# A nanobody against a CRM domain protein

This site mixes two kinds of chemistry: nonpolar side chains and stretches of backbone lie close to acidic and basic residues. A binder has to cover the nonpolar surface without stripping water from polar groups that it cannot pair. The target is a CRM domain-containing protein from Desulfobulbaceae, and the binder is a nanobody. All structures and outcomes here come from computational prediction, and real binding may differ.

Target sequence: MTTKQKTLSSKQIRYLRSLGHHLVPVAMVGQHGMTKEVLDAVKAVLASHELIKVKIQNTASLERHEAAEALAAKTGAALVQVIGRSVLLFKANKDIRPDKRIALP

Starting nanobody: QVQLVESGGGLVQAGGSLRLSCTASGRTSDIDLVAWFRQAPGKEREFLATVVFGTDFTYYMDSVKGRFTISRDKGKNTVYLQMDSLKPEDTAVYYCTALVQTRRILQYWGQGTQVTVSS

Here is the predicted structure of the unmutated complex.
């Protein structure tokens, strides 16, 4: 069951952007677009990390903003930022240790 | 608080194989995932593969899928990258990175290991 991320405030988005600024992508949307394999990969990483960066390769068929919005919707994450071809996603996970969770302002 | 050391690089002929190791020390129990990257001279660092700790889920870039395999030995705190059917285009410095989420997000990198594939 996929839990949808609540809408984030502007303050919360700015905070998450600052946390994620130096992250490198750990998953990628390639030339074949938003396949089940890609969605499963992003969901699997989000299950361990509340804030991740995903790269949209320039060879992907989808426009980067469309891809970012679709990725967030299909994984139940909030879209925090699109810079260039990098997408920052956040999904709170109440099943991980409290001391590992990101404390939103 | 986490240190990563890559090893296993070297010179190999095209079509050959190498196995890289990424050994973690320090507070390794907090590591959430490990990924492999490479960087050829004059190019940007390229993502290759990820293994998610806990579930052992793996994910590969299309360019290496079928040729490279990421795996881990939990007892040795080591993640491997098995590289088969190597091509001259695979020549690069290979890096591993570990992500640790606490209330902050921490990312650690090794110093890299050189892989050179001759034709």
């Amino acid at each position: 069951m996929t839990t949808k991320q609540k809408t984030l405030s502007s303050k919360q988005i700015r905070y998450l952007r600052s946390l994620g600024h130096h992250l490198v992508p750990v998953a990628m949307v390639g030339q074949h677009g938003m396949t089940k394999e890609v969605l499963d990969a992003v969901k699997a990483v989000l299950a361990s990390h509340e804030l991740i960066k995903v790269k949209i390769q320039n060879t992907a068929s989808l426009e980067r903003h469309e891809a970012a919005e679709a990725l967030a919707a299909k994984t139940g994450a909030a879209l925090v930022q699109v810079i260039g071809r990098s997408v920052l996603l956040f999904k709170a996970n109440k099943d991980i240790r409290p001391d590992k969770r990101i404390a939103l302002p | 608080q986490v240190q990563l050391v890559e090893s296993g690089g070297g010179l190999v002929q095209a079509g050959g194989s190498l196995r890289l190791s990424c050994t973690a020390s320090g507070r390794t129990s907090d590591i959430d995932l490990v990924a492999w990257f490479r960087q050829a001279p004059g190019k940007e660092r390229e993502f290759l593969a990820t293994v998610v700790f806990g579930t052992d889920f793996t994910y590969y870039m299309d360019s290496v899928k079928g040729r490279f395999t990421i795996s881990r030995d939990k007892g040795k705190n080591t993640v491997y990258l098995q590289m088969d059917s190597l091509k001259p285009e695979d020549t690069a410095v290979y890096y591993c990175t570990a992500l640790v989420q606490t209330r902050r997000i921490l990312q650690y990198w090794g110093q890299g290991t050189q892989v050179t594939v001759s034709s």

Residues are numbered sequentially along each chain, without an antibody numbering scheme. Each variant carries one mutation in the binder and is compared with the template, the best design up to that point.

## Tyr59 and the CDR3 loop

Y59W enlarges a CDR2 tyrosine that hydrogen bonds to the backbone of target Met28 and rests on Ala41. The predicted outcome is no real change in binding. Tryptophan covers target Ala27, Met28 and Ala41, but the hydrogen bond disappears, as do several contacts of binder Gln101. Added surface may offset the lost polar contacts, and the template keeps tyrosine.

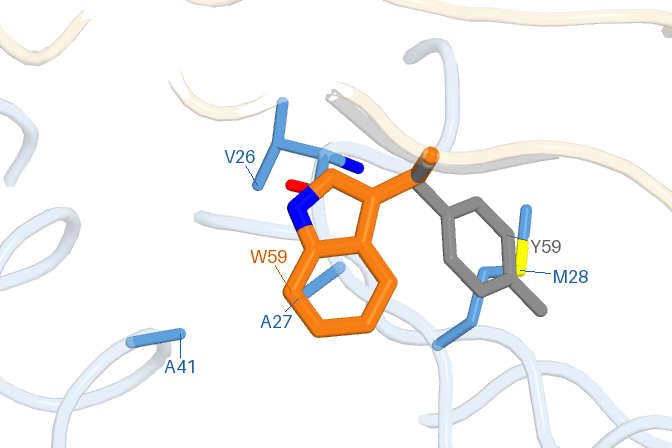
Y59W near target Val26, Ala27, Met28 and Ala41, with the old binder overlaid on the new pose; in close-ups the old side chain is gray, the new one orange and the target blue. Here and below, any dashes link polar atoms that lie close in one sampled model; the text goes by what most predictions agree on, which may be fewer bonds.

R103Y replaces a CDR3 arginine that only grazes target Tyr15 and the stretch from Pro98 to Ala103. In this variant, the binder's modelled hold on the target is unchanged. Tyrosine skims much the same surface, so neither side chain seems to contribute much, and arginine stays.

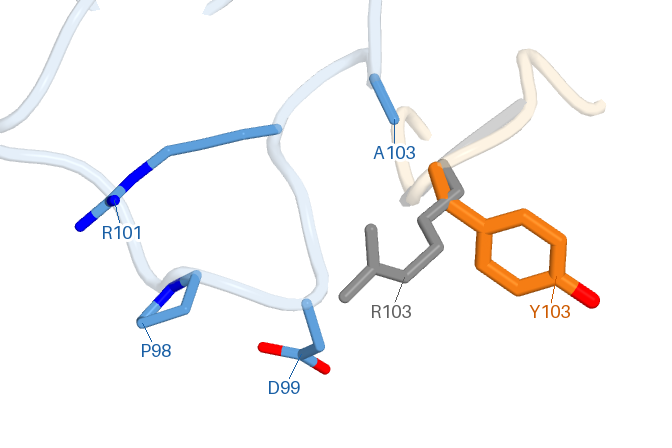
R103Y beside target Pro98, Asp99, Arg101 and Ala103.

V100I lengthens a CDR3 valine in faint contact with target His49. The mutation is predicted to be neutral for binding and is not kept. Isoleucine finds no consistent partner, and binder Ile105 loses target Ile102. The extra carbon apparently has nothing to fill.

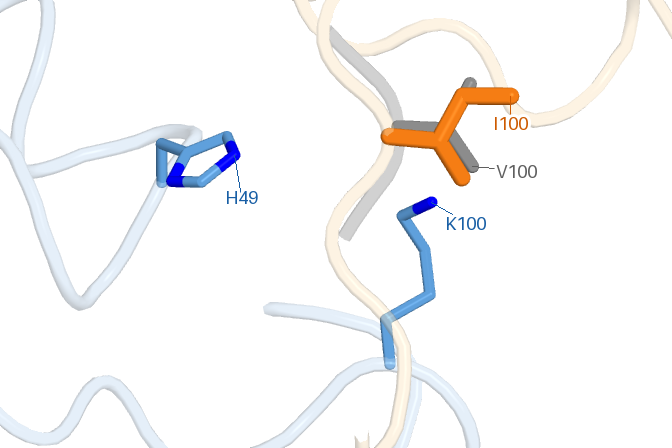
V100I with target His49 and Lys100.

L99S puts a small polar residue in place of the CDR3 leucine that lies against target His49. When it is introduced, the complex is expected to be weaker, so leucine remains. The variant has no reliable placement on the target, but the loss of nonpolar bulk against the histidine ring is a plausible cause.

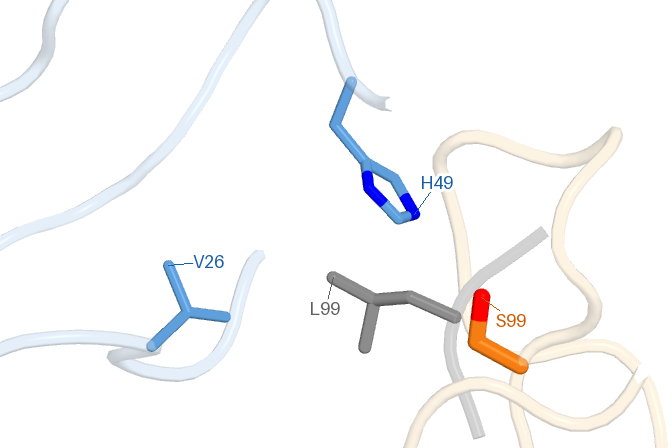
L99S with target Val26 and His49.

T102Q changes a CDR3 threonine that brushes target residues Asp99 to Ile102. The T102Q form is predicted to perform on a par with the template, which stays as it is. Glutamine only skirts target Arg97, Asp99 and Lys100, while binder Tyr59 picks up Met28. The longer polar side chain probably remains mostly in water.

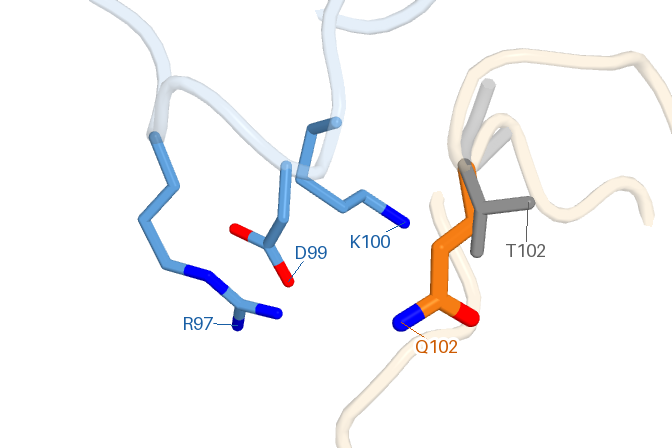
T102Q near target Arg97, Asp99 and Lys100.

Q107L removes the amide of a CDR3 glutamine that lightly touches target His22, Leu23 and Val24. The computed outcome is a large loss of binding, and the mutation is dropped. No dependable pose emerges, and the glutamine's slight contacts do not explain so large an effect.

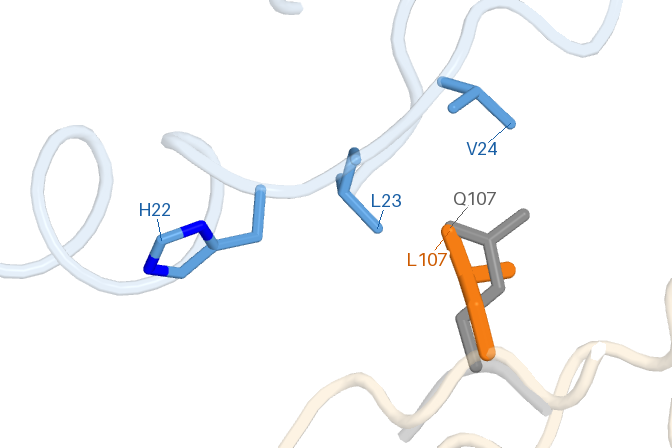
Q107L alongside target His22, Leu23 and Val24.

## CDR1

L33G strips away a leucine side chain that presses on target His49. The binder's predicted hold is weaker, and leucine is retained. The variant's position on the target is uncertain. Glycine both removes packing and frees the backbone, and either could be responsible.

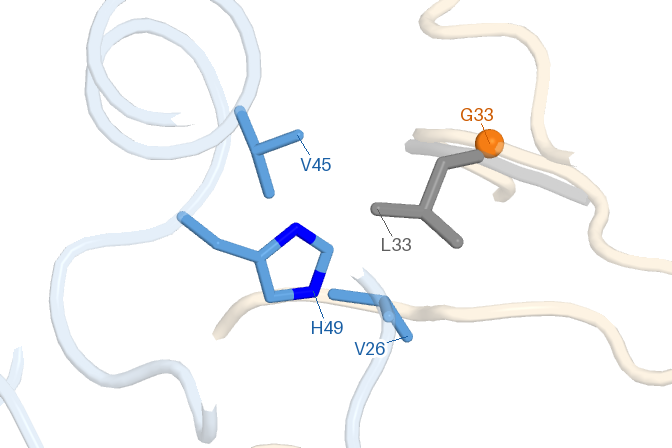
L33G overlaid on the earlier design's pose, with target Val26, Val45 and His49.

D30T neutralizes an aspartate that forms a salt bridge with target Arg97 and hydrogen bonds through its backbone to Lys100. This is predicted to be neutral for binding, and the template is unchanged. Threonine holds no steady contact, and elsewhere the salt bridge from binder Lys65 to target Glu37 is among the contacts lost. Such ion pairs may be worth little when water competes for both partners.

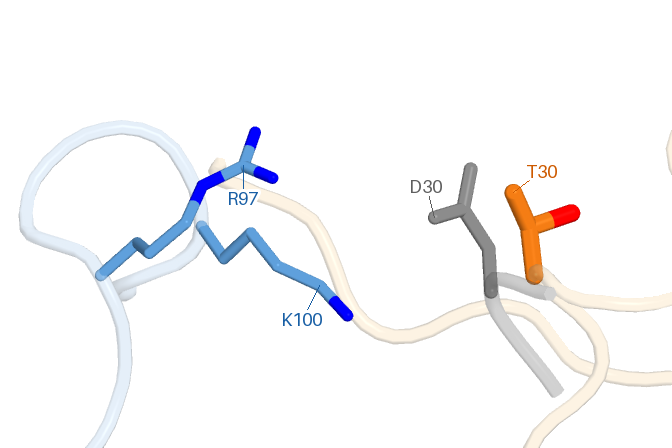
D30T with target Arg97 and Lys100.

## CDR2 and the target helix

T50L replaces a threonine that hydrogen bonds to the backbone of target Val26. With leucine introduced, the modelled complex is much tighter, and this variant becomes the template. Leu50 gives up the hydrogen bond and packs against Val45 in the target helix. Binder Leu33 now reaches Val45 too, and binder Arg103 gains a backbone hydrogen bond with target Lys100, although binder Ile105 loses target Ile102. The likely lesson is that burying this valine is worth more than the threonine's polar contact.

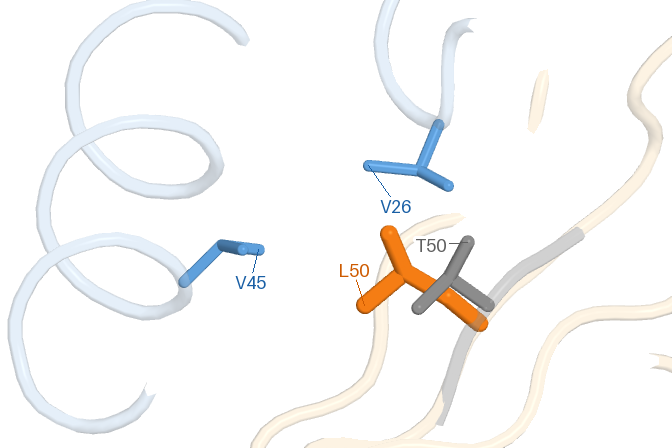
T50L with target Val26 and Val45.

Y59N shrinks the tyrosine, which in the new template lies across target Glu37, Val38 and Ala41. The Y59N form is predicted to perform far worse and is discarded. Asparagine reaches only Ala41, and hydrogen bonds from binder Gln101, Arg103 and Gln107 are lost. A broad ring here may help seat the whole binder.

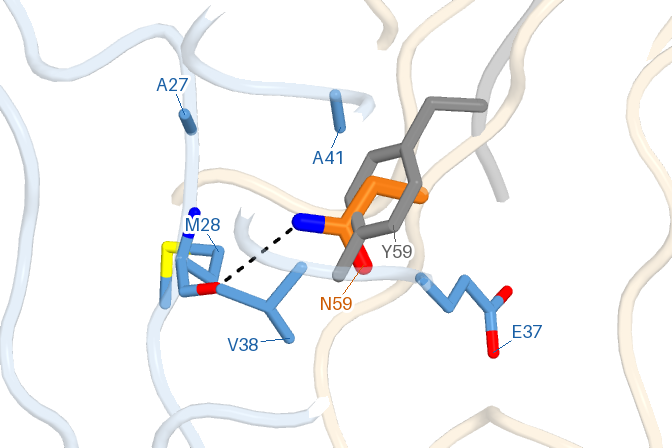
Y59N with target Ala27, Met28, Glu37, Val38 and Ala41.

Y59I puts a branched aliphatic residue in place of that same ring on target Glu37, Val38 and Ala41. The expected outcome is a large loss of binding, so Tyr59 stays. No trustworthy pose is found. Since tryptophan is tolerated and both asparagine and isoleucine are not, size and aromatic shape seem to matter more than hydrophobicity alone.

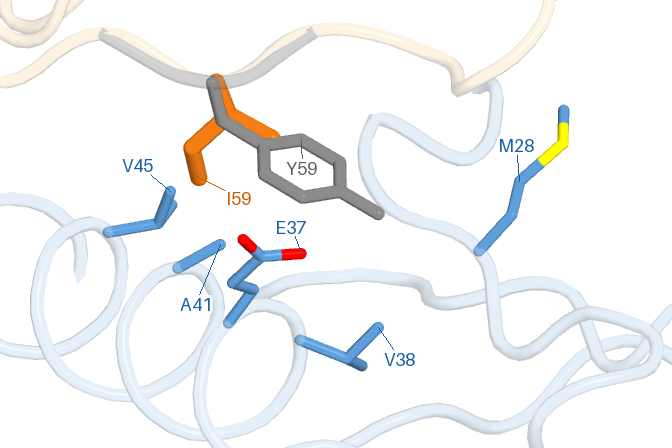
Y59I overlaid on the earlier design's pose, with target Met28, Glu37, Val38, Ala41 and Val45.

## Along the target loop from His22 to Met28

I105V trims a CDR3 isoleucine that touches target Leu23, His49 and Leu51. The binder's predicted hold is stronger, and the mutation joins T50L in the template. Valine keeps Leu23 and Leu51 and exchanges His49 for Ile102. Binder Gln107 now packs against target Leu23 and Val24, while binder Phe57 loses Asp40. A slightly smaller side chain may let CDR3 settle closer while still covering the nonpolar patch.

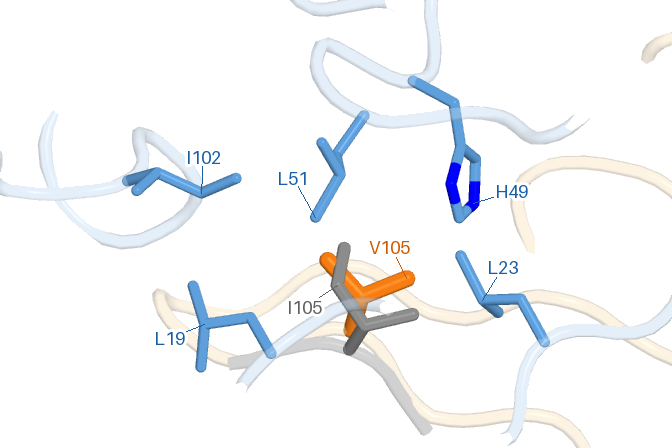
I105V among target Leu19, Leu23, His49, Leu51 and Ile102.

Y59W returns on this template, where the tyrosine still covers target Glu37, Val38 and Ala41. It is predicted to be neutral for binding and is not adopted. Tryptophan lies on target Ala27, Met28, Val38 and Ala41, and binder Leu33 loses Val45. Either large aromatic residue appears able to span this surface.

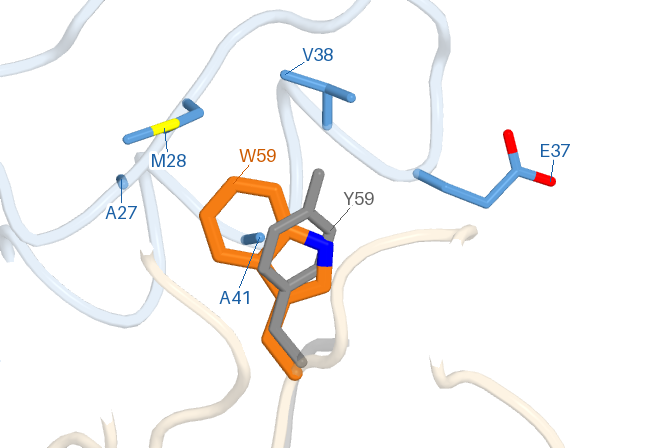
Y59W with target Ala27, Met28, Glu37, Val38 and Ala41.

L99F enlarges the leucine that now contacts target Val26 and His49. When it is introduced, the computed complex is tighter, and Phe99 enters the template. The ring keeps both partners and adds target Leu23. Nearby packing rearranges: binder Asp32, Leu50 and Val52 gain contacts, while Phe37, Val105 and Gln107 lose some. Together with the serine result, this suggests a space that rewards nonpolar bulk.

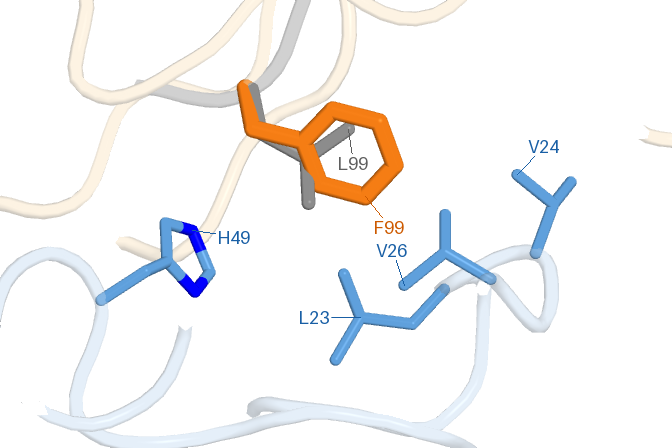
L99F with target Leu23, Val24, Val26 and His49.

Q107L now replaces a glutamine that hydrogen bonds to the backbone of target His22 and Val24 and rests on Leu23. This form is predicted to perform on a par with the template, which keeps glutamine. Leucine packs against all three residues, perhaps compensating for the hydrogen bonds, and binder Val52 loses target Ala44. The same mutation is very costly in the starting design, so its effect depends on the background. A better anchored interface may simply absorb it.

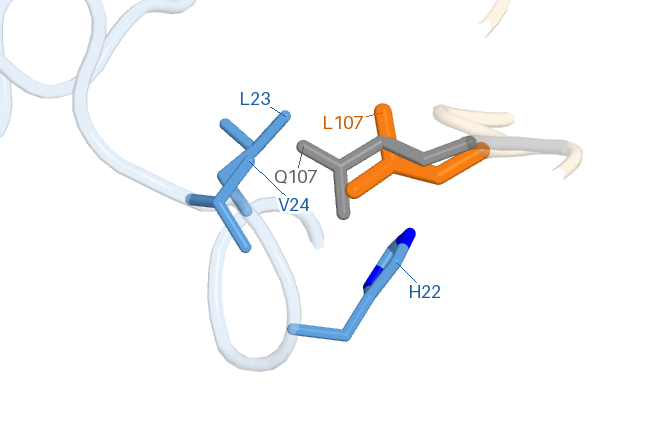
Q107L against target His22, Leu23 and Val24.

V105G removes the side chain that now sits on target Leu19 and Leu23. The predicted outcome is a large loss of binding, and valine stays. Glycine hardly reaches Leu23, and the polar contacts around target Arg97 and Lys100 reshuffle, with binder Asp32 losing its salt bridge. The benefit of trimming evidently has a limit, probably because glycine leaves the leucines uncovered and loosens CDR3.

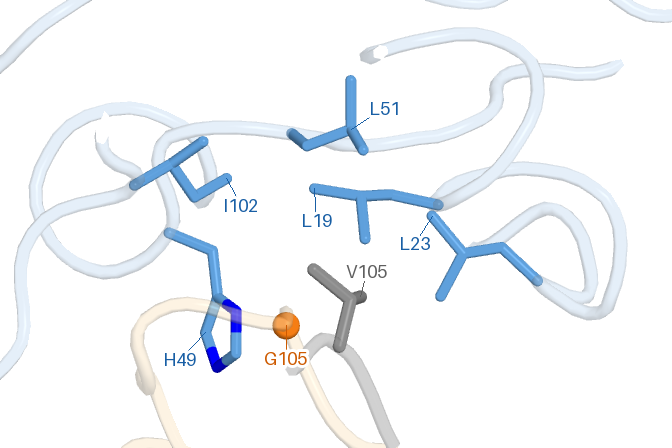
V105G with target Leu19, Leu23, His49, Leu51 and Ile102.

## The rim of the interface

F57L replaces a CDR2 ring lying on target Asp40, Ala41 and Ala44. The binder's modelled hold is unchanged, and phenylalanine is kept. Leucine still covers both alanines, which may be all this position needs. Among other shifts, binder Asp62 gains a hydrogen bond to target His32, while binder Arg27 comes close to the like-charged target Arg97.

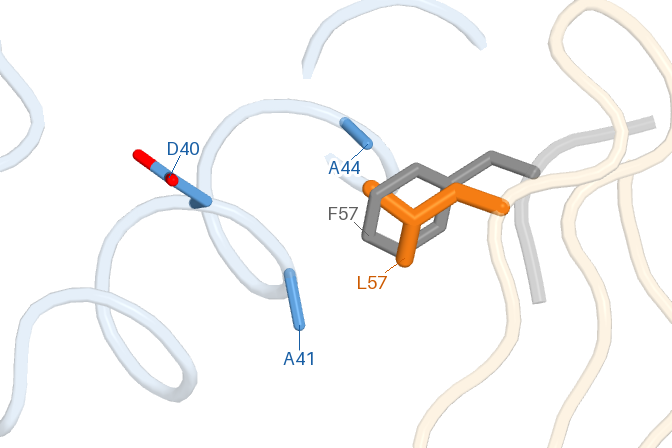
F57L with target Asp40, Ala41 and Ala44.

S29A removes the hydroxyl from a CDR1 serine at the fringe of target Arg97. It is predicted to be neutral for binding and is not carried forward. Alanine makes the same marginal contact, which suggests that the hydroxyl adds little.

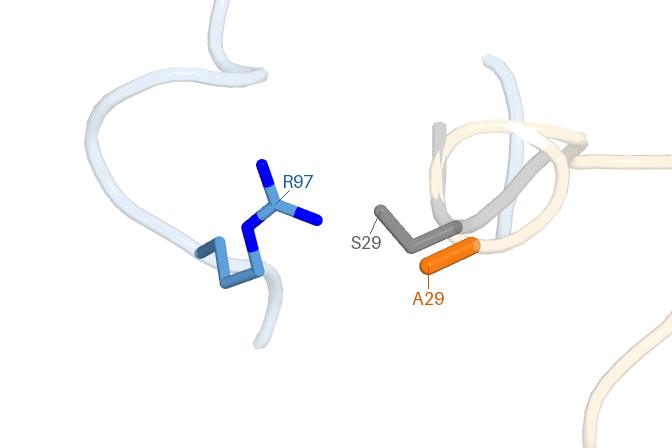
S29A near target Arg97.

## What this target wants

The best design carries T50L, I105V and L99F. Its interface is modelled with confidence, and it is predicted to bind far better than the starting nanobody.

Final sequence: QVQLVESGGGLVQAGGSLRLSCTASGRTSDIDLVAWFRQAPGKEREFLALVVFGTDFTYYMDSVKGRFTISRDKGKNTVYLQMDSLKPEDTAVYYCTAFVQTRRVLQYWGQGTQVTVSS

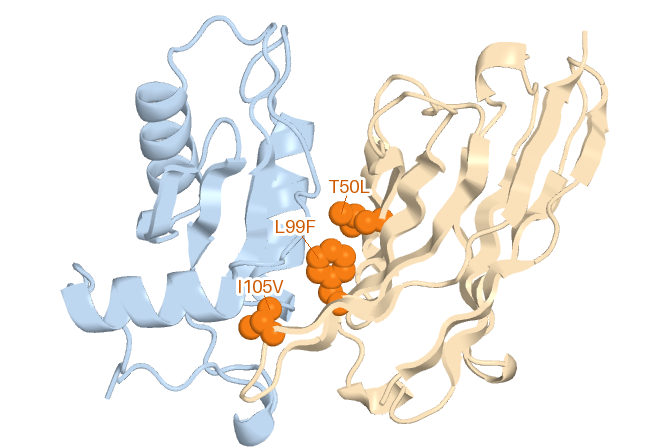
The whole final complex, with the target in pale blue, the binder in pale orange and the side chains that differ from the start as orange spheres.

The predictions favor well-fitted nonpolar coverage of the target's Leu23, Val26, Val45 and His49 and of the helix face around Ala41. On the binder, that means leucine at 50, phenylalanine at 99, a compact valine at 105 and a large aromatic residue at 59, with Leu33 retained. Glutamine at 107 pairs with the target's backbone and is the safer choice, since leucine is tolerated in only one of the two backgrounds.

Binder Gln101 hydrogen bonds to target Glu50, Leu51 and Lys100, and framework Phe37, Phe47 and Trp109 cover the loop from Val24 to Ala27, but no variant tests their importance. The substitutions tried at binder positions 29, 30, 57, 100, 102 and 103 make little predicted difference. The changes to avoid, on these predictions, are glycine at 33 or 105, serine at 99, and smaller, nonaromatic residues at 59.